# Antibody variants against a bacterial gamma-glutamylcyclotransferase

The target was a bacterial gamma-glutamylcyclotransferase.

Target sequence: MSDLYAAYGSNLSHAQMRQRCPGAEPAGGLSLPGWRLVLRRYARIEPDPAATCPVGLWRVTPAHLAVLDRHEGVPQVYERRRLALPDGRAAWIYLERVDRPGPPAPGYVERLRHGYRDFGFDPAALEAALARGG

Starting Fv, with heavy (HC) and light (LC) chains each numbered sequentially: VH: QVQLVQSGAEVKKPGSSVKVSCKASGYTFEASAMHWVRQAPGQGLEWIGVILPYAGKPAYNQKFKGRATITADKSTSTAYMELSSLRSEDTAVYYCARNLYLNGEIIRIFAVWGQGTLVTVSS VL: QIQLTQSPSSLSASVGDRVTITCSASSSVSYIYWYQQKPGKAPKAWIYKTSNLMSGVPSRFSGSGSGTDYTLTISSLQPEDFATYYCQQFSNRVYTFGGGTKVEIK

Predicted complex (target, then binder):
Amino acid sequence: MSDLYAAYGSNLSHAQMRQRCPGAEPAGGLSLPGWRLVLRRYARIEPDPAATCPVGLWRVTPAHLAVLDRHEGVPQVYERRRLALPDGRAAWIYLERVDRPGPPAPGYVERLRHGYRDFGFDPAALEAALARGG
Amino acid sequence: QVQLVQSGAEVKKPGSSVKVSCKASGYTFEASAMHWVRQAPGQGLEWIGVILPYAGKPAYNQKFKGRATITADKSTSTAYMELSSLRSEDTAVYYCARNLYLNGEIIRIFAVWGQGTLVTVSS
Amino acid sequence: QIQLTQSPSSLSASVGDRVTITCSASSSVSYIYWYQQKPGKAPKAWIYKTSNLMSGVPSRFSGSGSGTDYTLTISSLQPEDFATYYCQQFSNRVYTFGGGTKVEIK
């Protein structure tokens, strides 16, 4: 049984995920209520009951999760948690433990934009977060 | 079937507090925001605030900040709204409500409502 | 906060009449949402994102508008349409409602 992984940062990029996690399959997107996208050095999400954040879902294996844990610096930099989704499914998500101030590098921003296009997300949330600064 | 069932009507004196409950069923309670809205008799609707039960973090309409306290208990799938320092103008029906969720998108309309809790504030 | 002004506050009309309710925002909003409420009942979601009818809403209802000016129209009023209609917006993390328009059948 494959697990779901919810990405909100540069792992939205299909090209990046194919390199990091060969064989992971995109599984559509959804709007995660109660979370706000915040751009520091990297994308993070913060609880905000009035906000939503688009997430891209990936079907992943335990081996993929081990690779992602290494890339995210688990448990020191990010923690991996199981989050209930509004449609009744559950997904793994990475939450930043250490707030690293911004702004994000232009190359990182371009990967976010590519990821939004790859999943077909309305760019408004991303561009609003960029306008607020990192 | 999504359902929101609220506690019963209350009669309160000015200066006291009231706590209204809203028990949710038919969806993953902690994963969706819960809103509170009130309506004074013969009047319009007024948004009080919202909570995301997963994080326990509320947000409030500025009008009610300092008097309203919104909480949630994930173990019982129940949200609460407490209003303190009650005045006669706080007499209203208090509703809990949930947004429409359509095709992976949250729509900013309230599609599911509790039955309402009448709070009467009189001396 | 964005304030919504509904006009008229009440109206009387006959069955078969075309009814138009307006909702004006104090500054530009992306969408207006509409509710129908009958006495003693919770509001019902009616129209979302300006022009999309909720499931089960009769096709005689329509919504339109942009910027600051929005309308709800009932093309041929029916007895079951007498109710109070509220507009609503969401922006800057806050929900606000119009004062309502009560539709009565003459």

All structures here were computed rather than measured, so every effect on binding is a prediction too.

## Round 1: HC K57F

HC K57F, in CDR-H2, was predicted to weaken binding greatly relative to the starting design, our initial reference. HC Lys57 had only grazed target Pro49, yet with phenylalanine there the antibody could not be placed reliably. A rigid ring may be harder to accommodate than a flexible lysine, though so light a contact hardly explained the size of the loss. Lysine stayed.

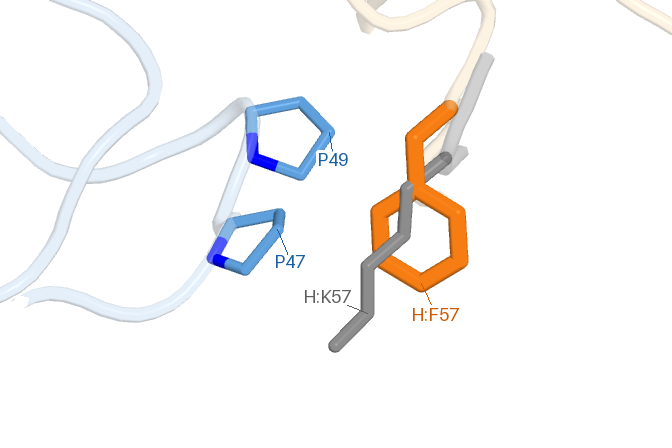
HC K57F beside target Pro47 and Pro49, with the old side chain gray, the new one orange and target residues blue. The close-ups each come from a single predicted structure, whose polar contacts are dashed; the description keeps to bonds found in a majority of the models.

## Round 2: HC A31G

The calculation strongly disfavored HC A31G in CDR-H1. HC Ala31 had rested against target Ala84 and Leu85, and the glycine variant gave no trustworthy complex. Glycine removes the methyl group and loosens the backbone, either of which could have undermined the fit against this target strand. The reference was unchanged.

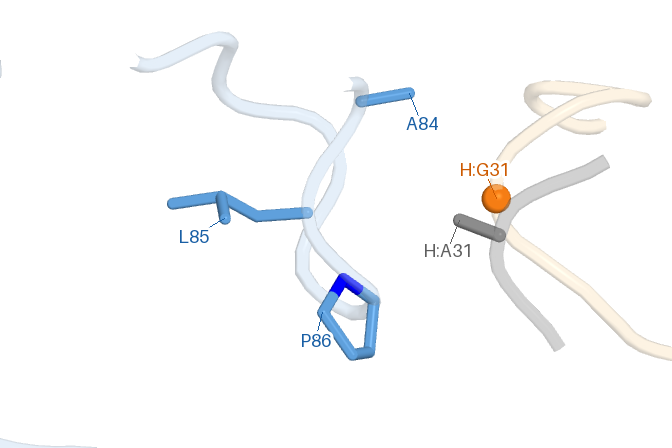
HC A31G with target Ala84, Leu85 and Pro86.

## Round 3: HC A31Y and I106H

Combining HC A31Y in CDR-H1 with HC I106H in CDR-H3 was expected to hurt binding. In the reference, HC Ala31 met target Ala84 and Leu85, while HC Ile106 lay against target Pro33 and Thr52. The variant had no dependable pose to inspect. Tyrosine may have been too bulky, or histidine too polar for its site, but the effects could not be separated and neither substitution was kept.

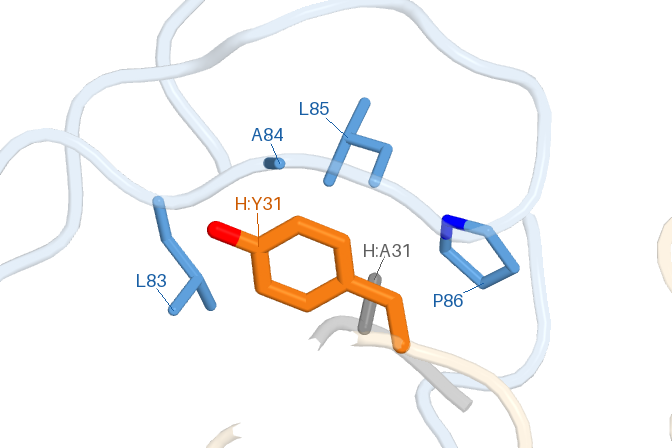
HC A31Y near target Leu83, Ala84, Leu85 and Pro86.

## Round 4: HC Y54E and I106L

With HC Y54E in CDR-H2 and HC I106L in CDR-H3, the modelled interaction got much stronger, and this variant became the reference. HC Tyr54 had packed against target Trp35 and Leu83 and hydrogen-bonded to target Arg81. In this model the glutamate retained only the Leu83 contact. HC Leu106 kept the isoleucine's contact with target Thr52 but not with Pro33, which HC Tyr101 now reached.

Those contacts did not readily explain so large a gain. Later models of designs carrying both substitutions showed HC Glu54 in a salt bridge with target Arg81, and HC Leu106 touching target Pro33 as well. Charge complementarity was therefore a plausible contributor, although neither substitution was tested alone.

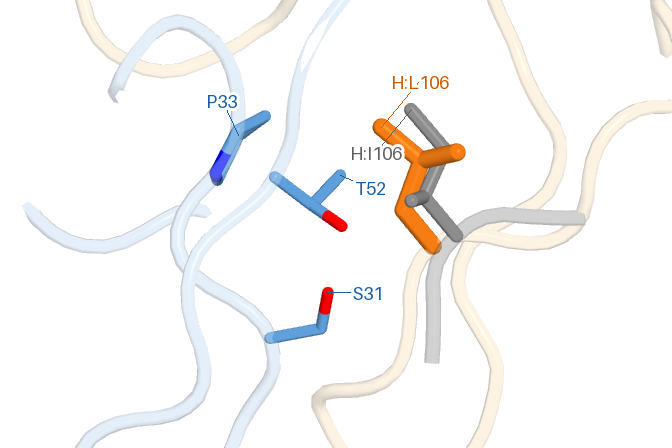
HC I106L with target Ser31, Pro33 and Thr52.

## Round 5: HC Y101F

HC Y101F, in CDR-H3, was expected to enhance affinity and was carried forward. The phenylalanine sat against target Pro33 and Pro86, just as the tyrosine had. Elsewhere, HC Lys57 gained packing with target Pro47, and HC Leu52 lost its contact with target Pro33.

HC Tyr101 had hydrogen-bonded to the backbone of target Ser31 in the starting design, but that bond was not evident in the round 4 reference. Removing a hydroxyl that lacked a partner may have made the ring cheaper to bury against the prolines.

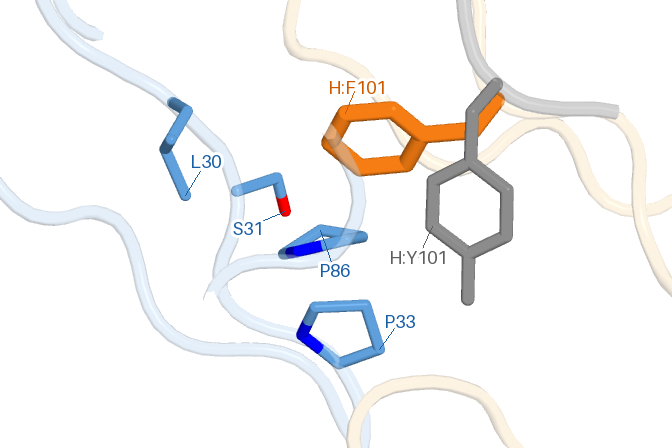
HC Y101F among target Leu30, Ser31, Pro33 and Pro86.

## Round 6: HC R108M

The CDR-H3 substitution HC R108M was predicted to weaken binding sharply. HC Arg108 had donated a hydrogen bond to the backbone of target Ala50, which a methionine side chain cannot do, and the replacement merely brushed target Thr52. HC Phe101 also lost its packing with target Pro33, and HC Leu106 with target Thr52. The arginine probably helped hold the loop in position, and it was retained.

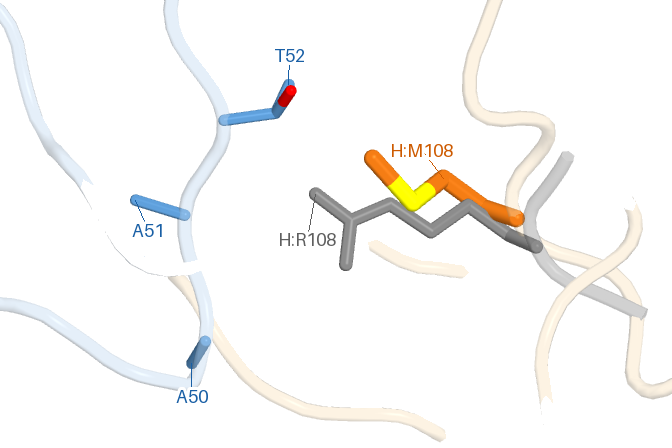
HC R108M beside target Ala50, Ala51 and Thr52.

## Round 7: LC F90I

LC F90I, in CDR-L3, was heavily disfavored by the calculation and was dropped. LC Phe90 had made only glancing contact with target Ala50, and isoleucine made no consistent contact at all. That difference seemed too small to explain the result, but HC Phe101 also came away from target Pro33. The LC ring may thus have worked indirectly, supporting CDR-H3 where the two chains meet.

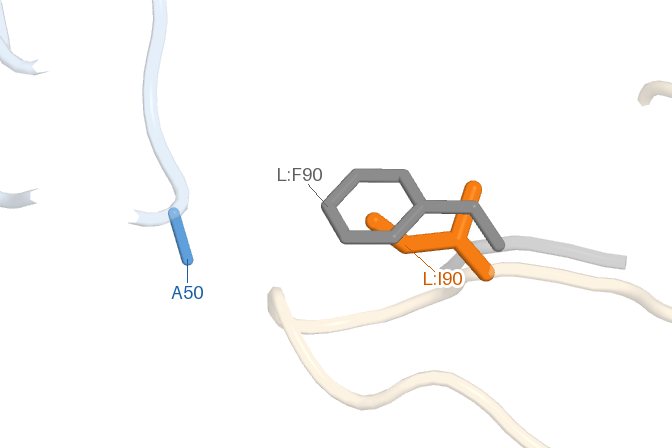
LC F90I near target Ala50.

## Round 8: HC L52E and L106A

Together, HC L52E in CDR-H2 and HC L106A in CDR-H3 were expected to reduce affinity severely. HC Leu52 had covered target Gly34 and Pro49, and HC Leu106 target Pro33 and Thr52. No convincing binding mode emerged for the variant. Glutamate would have brought a charge to a largely nonpolar patch, while alanine would have removed most of a packing side chain. Either could have been responsible, and both leucines stayed.

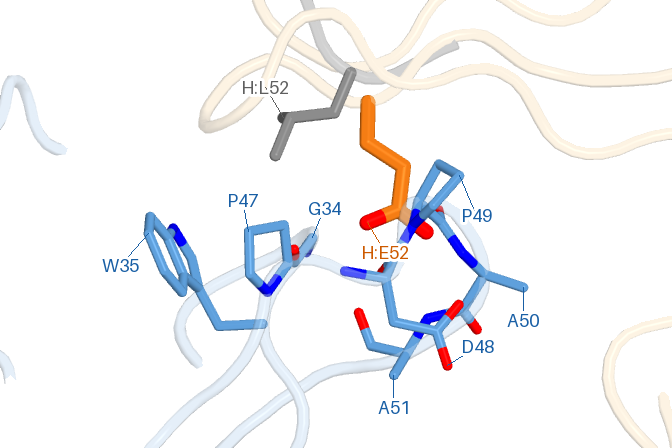
HC L52E, with the variant laid onto the earlier design's pose, near target Gly34, Trp35 and Pro47 through Ala51.

## Round 9: HC G104T

HC G104T, in CDR-H3, left predicted binding essentially unchanged. The main-chain hydrogen bond between HC Gly104 and target Ser31 survived, and threonine added packing against target Leu30. A bond between backbones needs no particular side chain, provided the loop keeps its shape, which may explain the tolerance. The added contact brought no clear benefit, and the reference kept glycine.

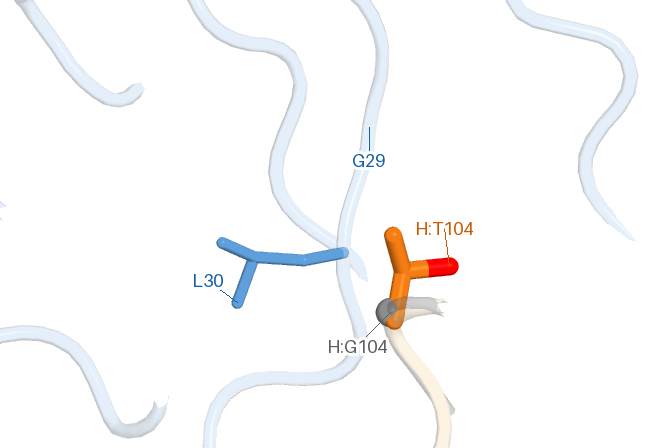
HC G104T beside target Gly29 and Leu30.

## Round 10: HC F101L and L106T

The modelled interaction got far weaker when CDR-H3 carried both HC F101L and HC L106T. HC Phe101 and Leu106 had converged on target Pro33, with the former also touching target Pro86 and the latter target Thr52. The variant's placement was too uncertain to read new contacts. Losing the flat ring, shortening the leucine to a polar threonine, or both may have broken up this hydrophobic cluster. The pair was discarded.

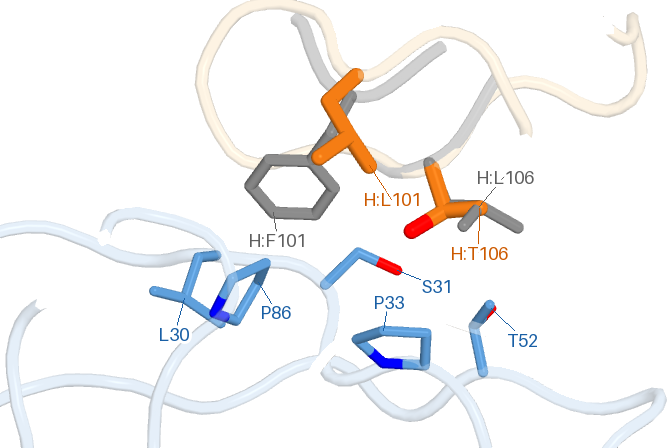
HC F101L and L106T with target Leu30, Ser31, Pro33, Thr52 and Pro86.

## Round 11: HC E54D and L106I

HC E54D in CDR-H2, paired with HC L106I in CDR-H3, was expected to hurt binding badly. HC Glu54 had formed a salt bridge with target Arg81 and packed against target Leu83, whereas aspartate only skimmed target Ala84. HC Ile106 kept target Pro33 and Thr52 and added Ser31.

The surroundings shifted too. HC Ala55 and Lys57 lost target Pro47, HC Leu52 traded target Pro49 for Pro33, and HC Phe101 picked up target Asp87. Aspartate, a methylene shorter than glutamate, may have lacked the reach to anchor CDR-H2, though the isoleucine could also have contributed. Neither was adopted.

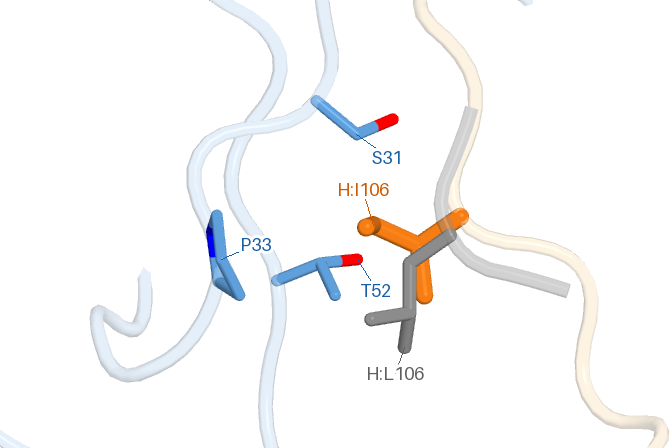
HC L106I with target Ser31, Pro33 and Thr52.

## Round 12: HC A33L and K57V

The calculation strongly favored HC A33L in CDR-H1 together with HC K57V in CDR-H2, and both entered the reference. HC Ala33 had scarcely reached target Pro49, but leucine spanned target Pro33 and Pro49. HC Val57 gave up the lysine's hydrogen bond to the backbone of target Pro47, kept the packing there and added target Pro49. HC Leu52, meanwhile, lost its contact with that proline.

Proline rings offer nonpolar faces that suit branched aliphatic side chains. Fuller coverage of them was a likely source of the gain, which belonged to the pair.

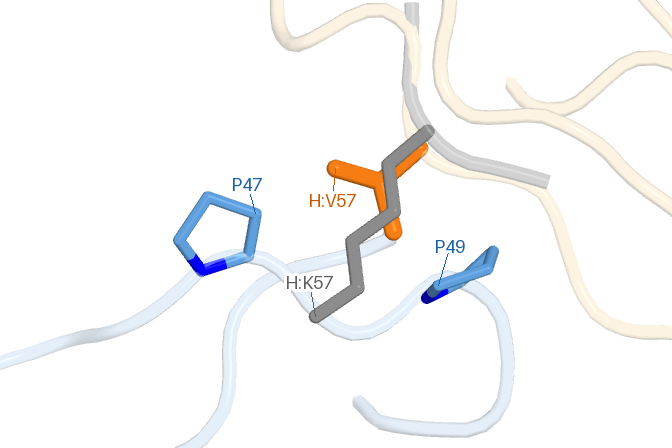
HC K57V beside target Pro47 and Pro49.

## Round 13: HC E30T and V57K

HC E30T in CDR-H1 and HC V57K in CDR-H2 made little difference to expected affinity, so the reference stood. HC Glu30 had packed against target Ala84, which threonine touched only lightly. The restored HC Lys57 met target Pro47 and Pro49 as valine had, presumably through its methylene groups. This hinted that HC Leu33 had mattered more than the valine in round 12, though the accompanying E30T prevented a clean test.

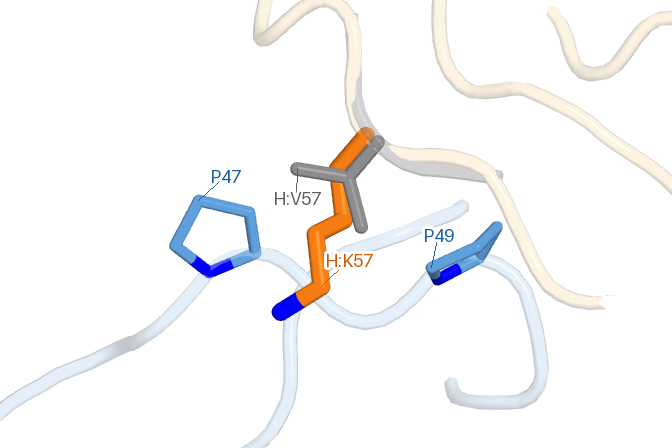
HC V57K beside target Pro47 and Pro49.

## Round 14: HC E30T and L52M

The calculation was about neutral toward HC E30T combined with HC L52M in CDR-H2. Threonine again loosened the contact with target Ala84, which HC Thr28 now took up. HC Met52 preserved the leucine's packing against target Gly34 and Trp35 and extended to Pro47 and Pro49, while HC Ala31 lost target Pro86. Gains and losses may have cancelled, or each may have been worth little. Neither substitution was carried forward.

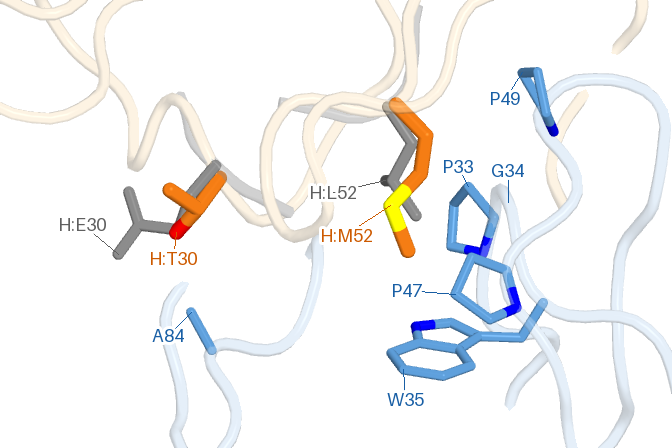
HC L52M and E30T with target Pro33, Gly34, Trp35, Pro47, Pro49 and Ala84.

## Round 15: HC L52F and F101H

Predicted binding stayed roughly level with HC L52F in CDR-H2 and HC F101H in CDR-H3. HC Phe52 held on to target Gly34 and Trp35 and added Pro33 and Pro49. HC His101 kept target Pro86 but let go of Pro33, and HC Ala31 lost target Pro86. The larger residue at HC 52 may have compensated by covering the proline that histidine left, so neither substitution could be called neutral alone. The reference remained as it was.

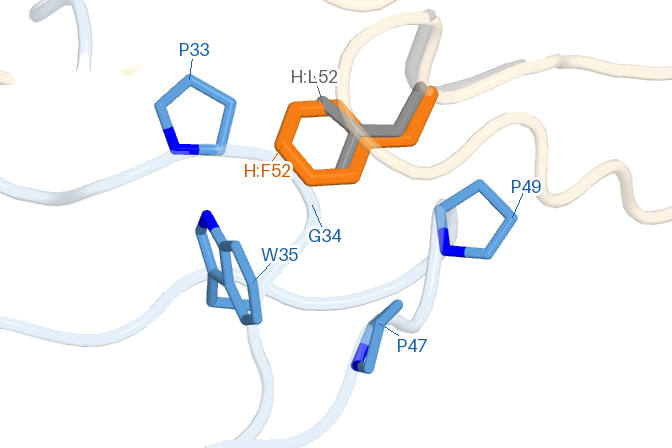
HC L52F among target Pro33, Gly34, Trp35, Pro47 and Pro49.

## The resulting design

The round 12 reference was the best overall, with predicted binding far stronger than that of the starting design. It carried HC A33L, Y54E, K57V, Y101F and I106L, with an unchanged LC.

Final sequence: VH: QVQLVQSGAEVKKPGSSVKVSCKASGYTFEASLMHWVRQAPGQGLEWIGVILPEAGVPAYNQKFKGRATITADKSTSTAYMELSSLRSEDTAVYYCARNLFLNGELIRIFAVWGQGTLVTVSS VL: QIQLTQSPSSLSASVGDRVTITCSASSSVSYIYWYQQKPGKAPKAWIYKTSNLMSGVPSRFSGSGSGTDYTLTISSLQPEDFATYYCQQFSNRVYTFGGGTKVEIK

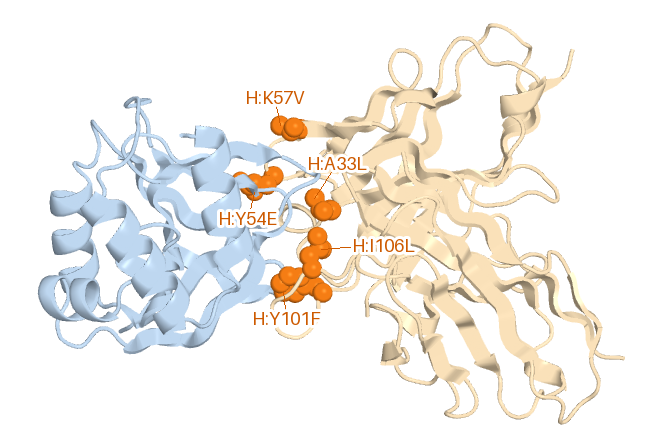
The whole final complex, with the target pale blue, the binder pale orange and side chains that differ from the start as orange spheres.

## What this target wants from a binder

The predictions favored nonpolar coverage of the target's prolines. HC Leu33 bridged target Pro33 and Pro49, HC Phe101 lay against target Pro33 and Pro86, and HC Leu106 met target Pro33 and Thr52. Phenylalanine was preferred to tyrosine at HC 101. Within paired substitutions, HC 52 accepted methionine or phenylalanine in place of leucine over target Gly34 and Trp35, and HC 57 accepted valine or lysine beside target Pro47.

Around this patch, the favored models placed HC Glu54 against target Arg81, HC Arg108 on the backbone of target Ala50, and the main chain of HC 104, whether glycine or threonine, on target Ser31. LC Arg93 paired with target Asp48 despite lying near target Arg36, but its importance was untested. Alanine at HC 31 and phenylalanine at LC 90 were best left in place.

The calculation argued against glycine at HC 31, phenylalanine at HC 57, methionine at HC 108 and isoleucine at LC 90. On the less certain evidence of pairs, it also disfavored tyrosine at HC 31, glutamate at HC 52, aspartate at HC 54, leucine at HC 101, and small or polar residues at HC 106.